Biochemist: What are the two sequences?

Structural biologist: The target is small ribosomal subunit protein bS20 from Anaplasma marginale: MPNHSSAKKMVRVIKERTFSNRVRKSRVRNSVKKFLAVLESKGHLEDAVTAFRAAESNIHKCVNKGVMHRNTAARKVKSLAAKLKAFDLSLQGTST

The starting binder is a nanobody: QVQLAESGGGLVQAGGSLRLSCAASGRTKNIVSMGWFRQAPGKERDFVAGIILYVGLPYYADSVKGRFTITRDNYKNTLYLQMDSLKPEDTAVYYCKGRLRASRGRPAEFVWGQGTLVTVSS

Modelled complex:
């Protein structure tokens, strides 16, 4: 069993890591939400690309910090990329 | 201004391969995505393959997946379409299309090449 001083330090370290991981997960959610909003509003492809890269970057940071498994991140990025491809295709006027 | 010029079309037997090129010139930094379309006689121009340049993200029509590969040479400002396992159904005039950076508050603009004929004989 750790002594009292060591146990207090461990609790503080766990709190700091938990908060940081929560912030990283929130950045992923918010950047994904922004990306989807650009697609829904039929914004410019340039804006969608910028938002996609921000979401991808946040996802990679989660992997680098052990917050998200690399396979989960790959699936999430693949899903966002598929939405970006469909968006670009719709703007290239396959119906017109 | 942006200009697109296709080349590499020709006659090939079924099962064969061709590589199409699309050379971009002018204000090529204005191009945000590019693609290949094709028009068979009596039909509308159909999507074949596209690529989102800033992320290097290719995508394909279902009818060509696994047979066609789109790539870009940024140094030469040239888009390629490698066409393998060609079928008579792939016979068409192939067009290169560029999607240009939009000005704020304006719709997207596009540019087309003049086309290159691909004929696949059985």
């Amino acid at each position: 069993m750790p002594n009292h001083s060591s146990a207090k330090k461990m609790v503080r370290v766990i709190k700091e890591r938990t908060f940081s991981n929560r912030v990283r997960k929130s950045r992923v959610r918010n950047s994904v939400k922004k990306f989807l909003a650009v697609l829904e509003s039929k914004g410019h492809l340039e804006d969608a690309v910028t938002a996609f890269r921000a979401a991808e970057s946040n996802i990679h940071k989660c992997v680098n910090k052990g917050v998200m498994h690399r396979n989960t991140a790959a699936r999430k990025v693949k899903s966002l990329a598929a939405k970006l491809k469909a968006f670009d295709l719709s703007l290239q006027g396959t119906s017109t | 201004q942006v200009q697109l010029a296709e080349s590499g079309g020709g006659l090939v037997q079924a099962g064969g391969s061709l590589r199409l090129s699309c050379a971009a010139s002018g204000r090529t930094k204005n191009i945000v995505s590019m693609g290949w379309f094709r028009q068979a006689p009596g039909k509308e121009r159909d999507f074949v393959a596209g690529i989102i340049l800033y992320v290097g993200l290719p995508y394909y029509a279902d009818s060509v997946k696994g047979r066609f590969t789109i790539t870009r040479d940024n140094y030469k400002n040239t888009l390629y379409l490698q066409m393998d396992s060609l079928k008579p159904e792939d016979t068409a005039v192939y067009y290169c299309k560029g999607r240009l950076r939009a000005s704020r508050g304006r719709p997207a603009e596009f540019v087309w090449g003049q086309g290159t004929l691909v004929t696949v004989s059985s």

Numbering runs sequentially along each chain, without an antibody scheme. All structures and outcomes here are computed, with each effect judged by comparing predicted interfaces, so none is a measurement.

Biochemist: Where does the nanobody sit?

Structural biologist: Mainly on two helical stretches of the target, L45 to R53 and A81 to Q92, which mix hydrophobic and charged side chains. All three CDRs take part, along with framework residues F37 and F47. Each step is compared with the best design so far, which we call the reference.

Biochemist: What does R106A in CDR3 do?

Structural biologist: The modelled interface is essentially unchanged. Arginine and alanine both only graze target H44, so the long charged side chain seems to contribute little. The reference stays.

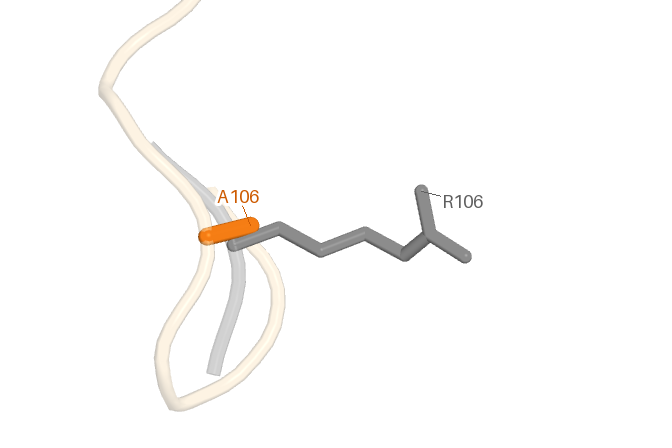
R106A is shown in the close-up colours of gray for the old side chain, orange for the new and blue for the target, though no target residue is near enough to draw. In every panel, a dashed line is a polar contact in that particular model; the text goes by what most predictions agree on, which may be fewer bonds.

Biochemist: And R99L, in the same loop?

Structural biologist: It is predicted to strengthen binding and enters the reference. Leucine packs against target L45 and L91 just as arginine does, but probably suits these hydrophobic neighbours better because it brings no charge. Binder Y59 also gains a hydrogen bond to the backbone of target L89.

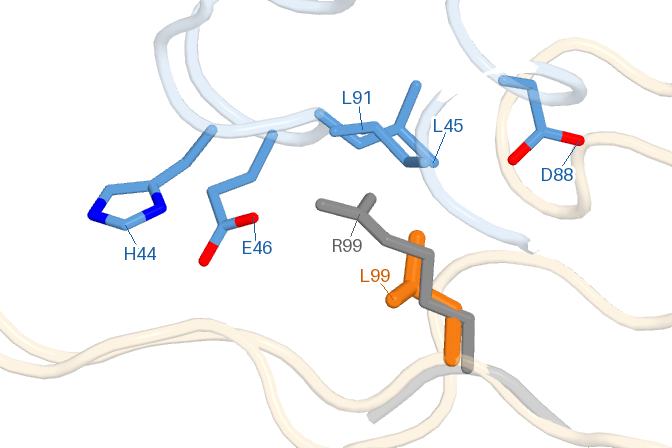
R99L is shown with target H44, L45, E46, D88 and L91.

Biochemist: What about I52P in CDR2, together with R101K and R106G in CDR3?

Structural biologist: The modelled interface deteriorates sharply, and the set is dropped. In the reference, I52 rests on target L84 and D88, R101 lies against E46, and R106 skims H44. The variant cannot be placed reliably, so there are no new contacts to read. Proline may distort the backbone at 52, but no single substitution can be blamed.

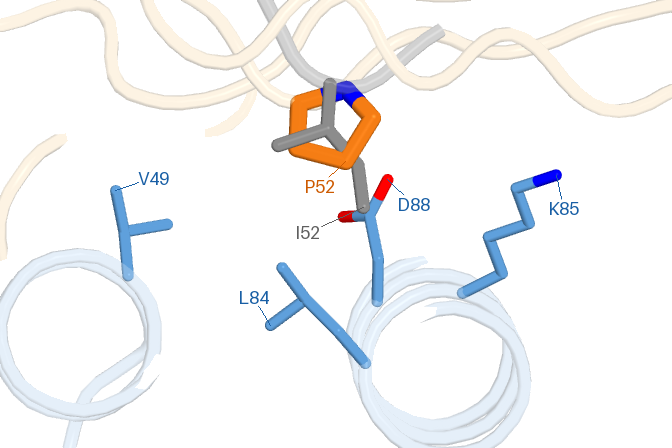
I52P is shown with target V49, L84, K85 and D88.

Biochemist: How does Y59W in CDR2 fare?

Structural biologist: It is predicted to weaken binding greatly, so tyrosine stays. Tyrosine lies across target K85, D88 and L89, hydrogen bonding to D88 and the L89 backbone. Tryptophan touches the same three residues but makes neither bond, and binder V55 loses contact with target R53. The missing hydroxyl and the larger ring may both cost something.

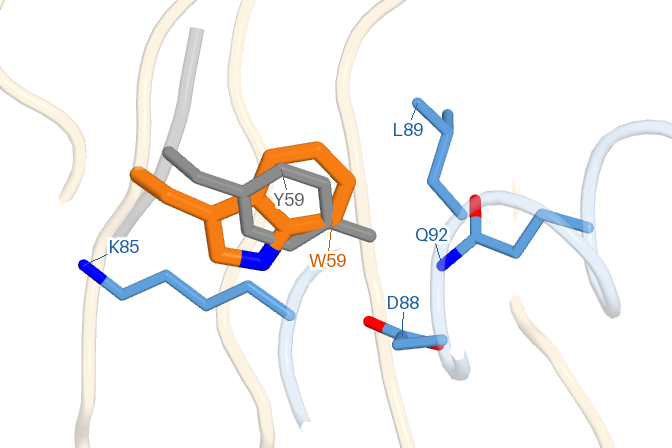
Y59W is shown with target K85, D88, L89 and Q92.

Biochemist: And Y59I?

Structural biologist: The modelled interface deteriorates, though less severely. Isoleucine keeps the packing on target K85 and L89 but loses D88 and both hydrogen bonds. A new bond from the backbone of binder P58 to target K85 apparently cannot compensate, and the reference keeps tyrosine.

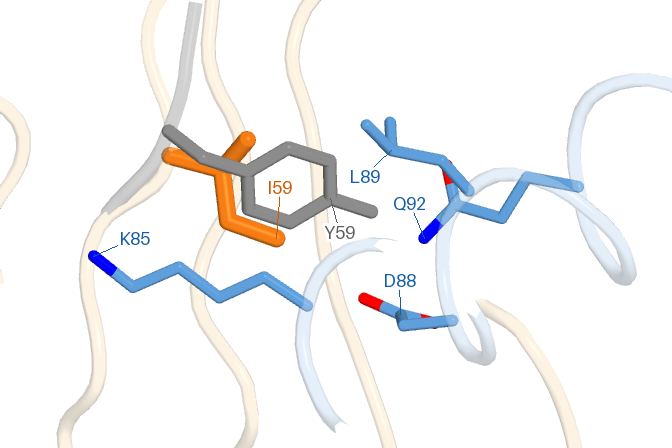
Y59I is shown with target K85, D88, L89 and Q92.

Biochemist: What happens with L57D, also in CDR2?

Structural biologist: Predicted binding weakens, so leucine is retained. Leucine packs on target A81 and K85, whereas aspartate forms a salt bridge with K85 and gives up A81. Binder Y54 and V55 lose their contacts with target R53, and Y59 loses its bond to L89, although the R106 backbone gains one to target H44. The charge pair seems a poor exchange for hydrophobic packing that may seat the whole loop.

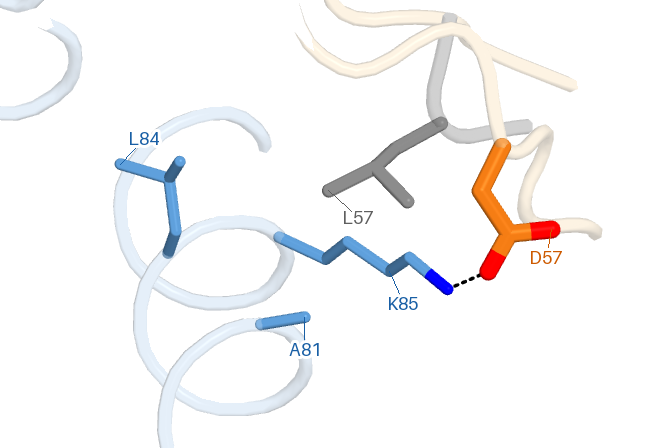
L57D is shown with target A81, L84 and K85.

Biochemist: Back in CDR3, what about R106L?

Structural biologist: The modelled interface holds about level. Leucine, like arginine, only brushes target H44, and binder K97 stops packing on target Q92 at no evident cost. Position 106 looks peripheral, and the reference is unchanged.

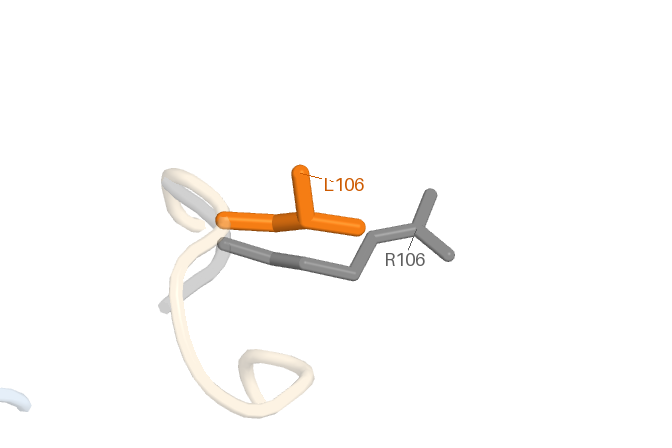
R106L is shown with no target residue near enough to draw.

Biochemist: What does Y54R do in CDR2?

Structural biologist: The modelled interface improves, and this becomes the reference. Tyrosine offers a hydrogen bond from its backbone to target R53. Arginine keeps that, packs on V49 and hydrogen bonds to T50. Its long stem and polar tip plausibly suit this mixed surface well enough to offset the nearby positive charge of target R53.

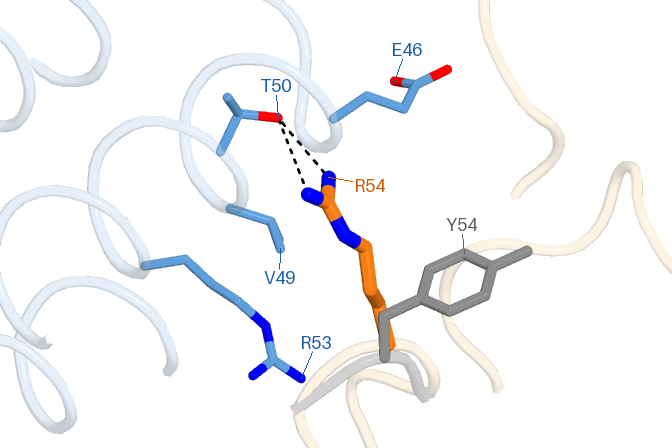
Y54R is shown with target E46, V49, T50 and R53.

Biochemist: And A102V in CDR3?

Structural biologist: Predicted binding hardly moves, so alanine stays. Both side chains pack on target H44, but with valine the backbone hydrogen bond to target E46 is gone. That bond may be dispensable, or the extra bulk may make up for it.

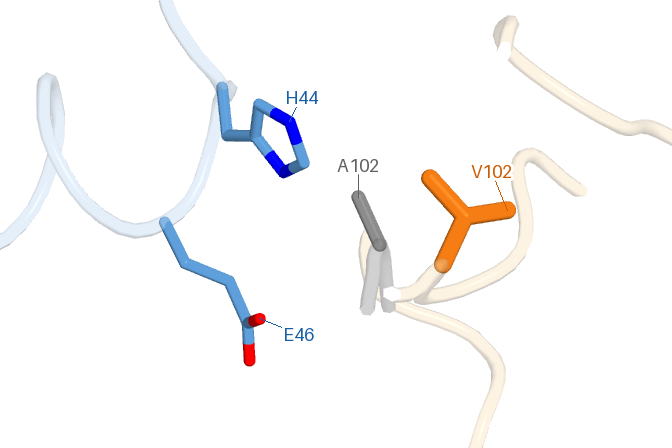
A102V is shown with target H44 and E46.

Biochemist: What about V32S, P58T and A108P together, one in each CDR?

Structural biologist: The combination is predicted to strengthen binding, and all three join the reference. Serine at 32 keeps valine's contact with target E46 but lets go of L45. Proline at 58 scarcely reaches target K85, while threonine bonds to it through the backbone. Neither residue at 108 makes a lasting target contact. The new bond could help, as could a stiffer CDR3, but the credit cannot be divided.

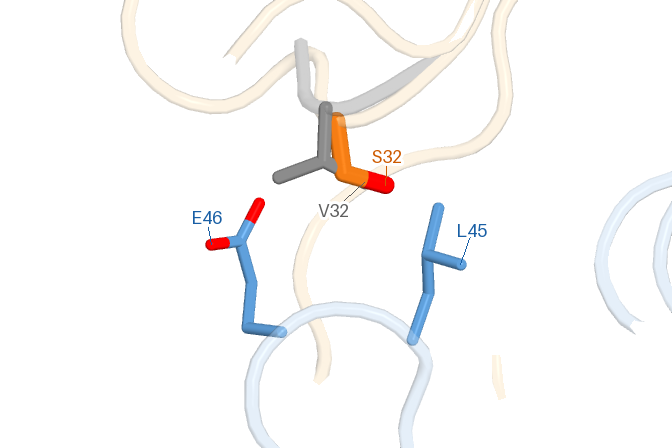
V32S is shown with target L45 and E46.

Biochemist: How does Y59N compare with this reference?

Structural biologist: The modelled interface deteriorates, and asparagine is rejected. It retains only the packing on target K85, losing D88, L89 and both hydrogen bonds. An amide can donate hydrogen bonds, but this one is probably too short to reach tyrosine's partners.

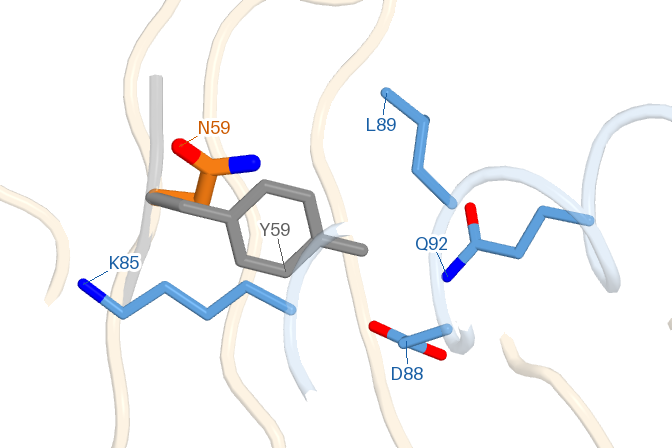
Y59N is shown with target K85, D88, L89 and Q92.

Biochemist: And Y59D?

Structural biologist: This too is predicted to weaken binding, so tyrosine remains. Aspartate likewise touches only target K85, with no salt bridge. Every replacement tried at 59 loses the bonds to target D88 and L89, which suggests the position needs a hydroxyl held at the far end of a ring.

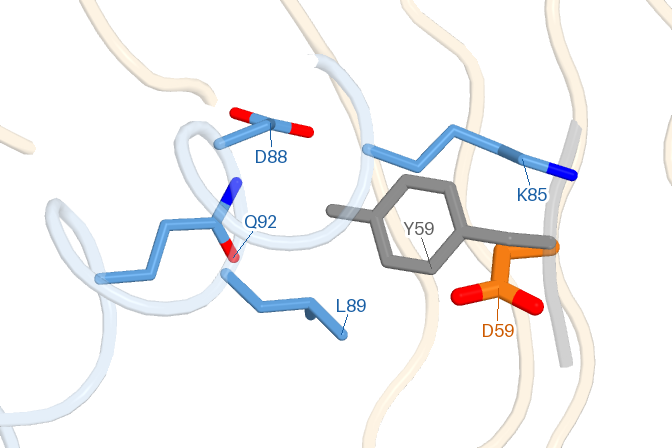
Y59D is shown with target K85, D88, L89 and Q92.

Biochemist: What does G35T in CDR1 do?

Structural biologist: It leaves the modelled interface about as good as before. Threonine packs on target Q92, which glycine hardly reaches, and binder K97 gains a hydrogen bond to Q92. However, binder Y59 loses its bond to the target L89 backbone. Gains and losses may cancel, and glycine stays.

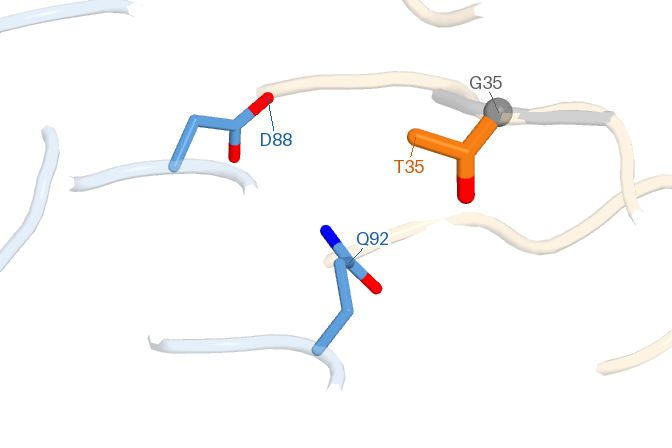
G35T is shown with target D88 and Q92.

Biochemist: And R104Q in CDR3?

Structural biologist: There is no appreciable change in predicted binding. A glancing contact with target H44 gives way to an equally faint one with target D47, so the charge seems to matter little at this edge. The reference keeps arginine.

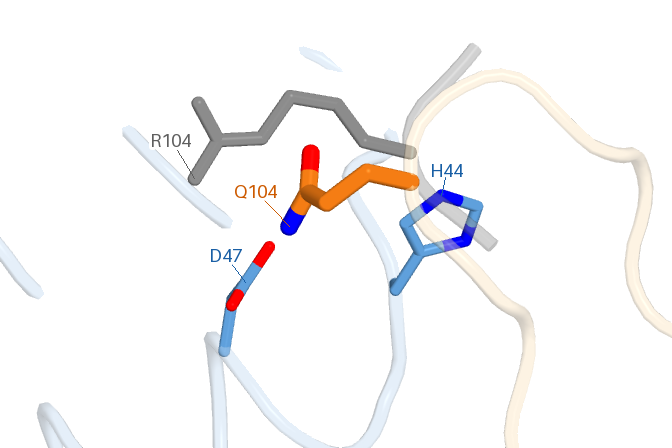
R104Q is shown with target H44 and D47.

Biochemist: What about S33N in CDR1?

Structural biologist: The modelled interface deteriorates markedly, and serine is kept. Its hydroxyl bonds to both target D88 and Q92. Asparagine holds on to D88 and adds packing against it and L45, but loses Q92. The larger side chain probably crowds a spot that serine fits closely.

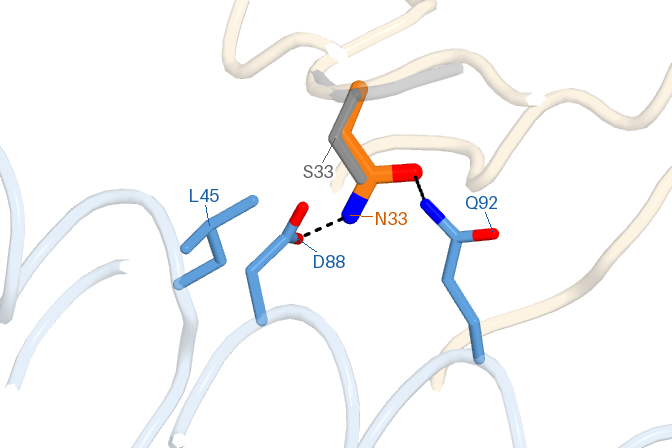
S33N is shown with target L45, D88 and Q92.

Biochemist: And R101Y in CDR3?

Structural biologist: Predicted binding stays much the same, and the reference stands. Both residues pack on target E46, and tyrosine adds a hydrogen bond to it. That bond may simply replace the attraction between opposite charges.

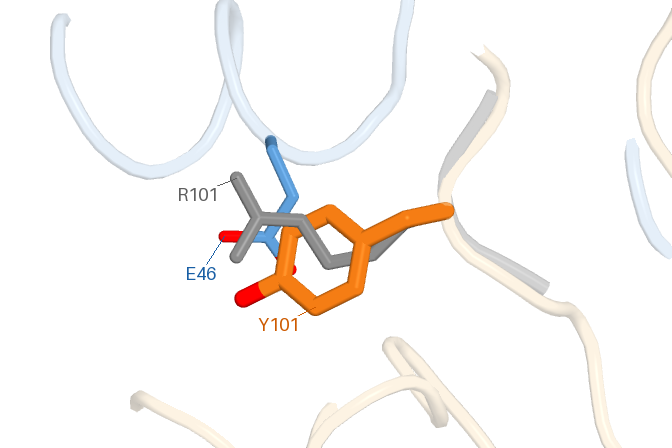
R101Y is shown with target E46.

Biochemist: Which design is best overall?

Structural biologist: The one carrying V32S, Y54R, P58T, R99L and A108P: QVQLAESGGGLVQAGGSLRLSCAASGRTKNISSMGWFRQAPGKERDFVAGIILRVGLTYYADSVKGRFTITRDNYKNTLYLQMDSLKPEDTAVYYCKGLLRASRGRPPEFVWGQGTLVTVSS

Its modelled interface is confidently predicted and much improved over the start. In this complex, binder R54 also forms a salt bridge with target E46.

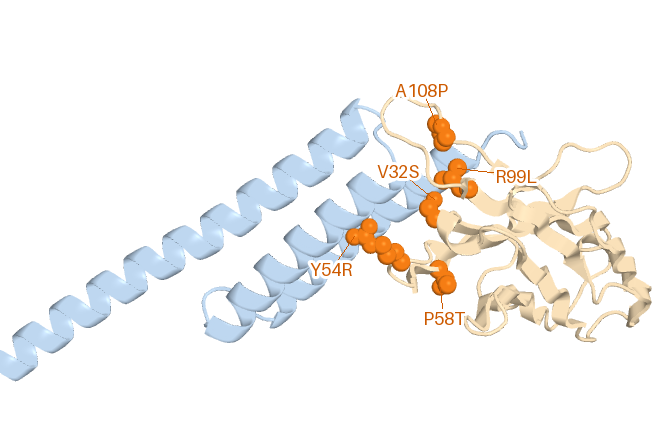
The whole final complex is shown with the target pale blue, the binder pale orange and the side chains that differ from the start as orange spheres.

Biochemist: So what does this target want from a binder?

Structural biologist: The predictions favor precise hydrogen bonding around target D88, from a small serine at binder position 33 and a tyrosine at 59 that also covers K85 and L89. They favor leucine at 99 against target L45 and L91, leucine at 57 against A81 and K85, and arginine at 54 reaching toward E46, V49 and T50. Binder I52 packs on target L84 and D88, though it is never changed alone, and S32, T58 and P108 are supported only as a group.

Binder positions 35, 101, 102, 104 and 106 tolerate the single substitutions tried, without gain. The predictions argue against replacing Y59, enlarging S33, trading the packing of L57 for a salt bridge, or combining I52P with R101K and R106G.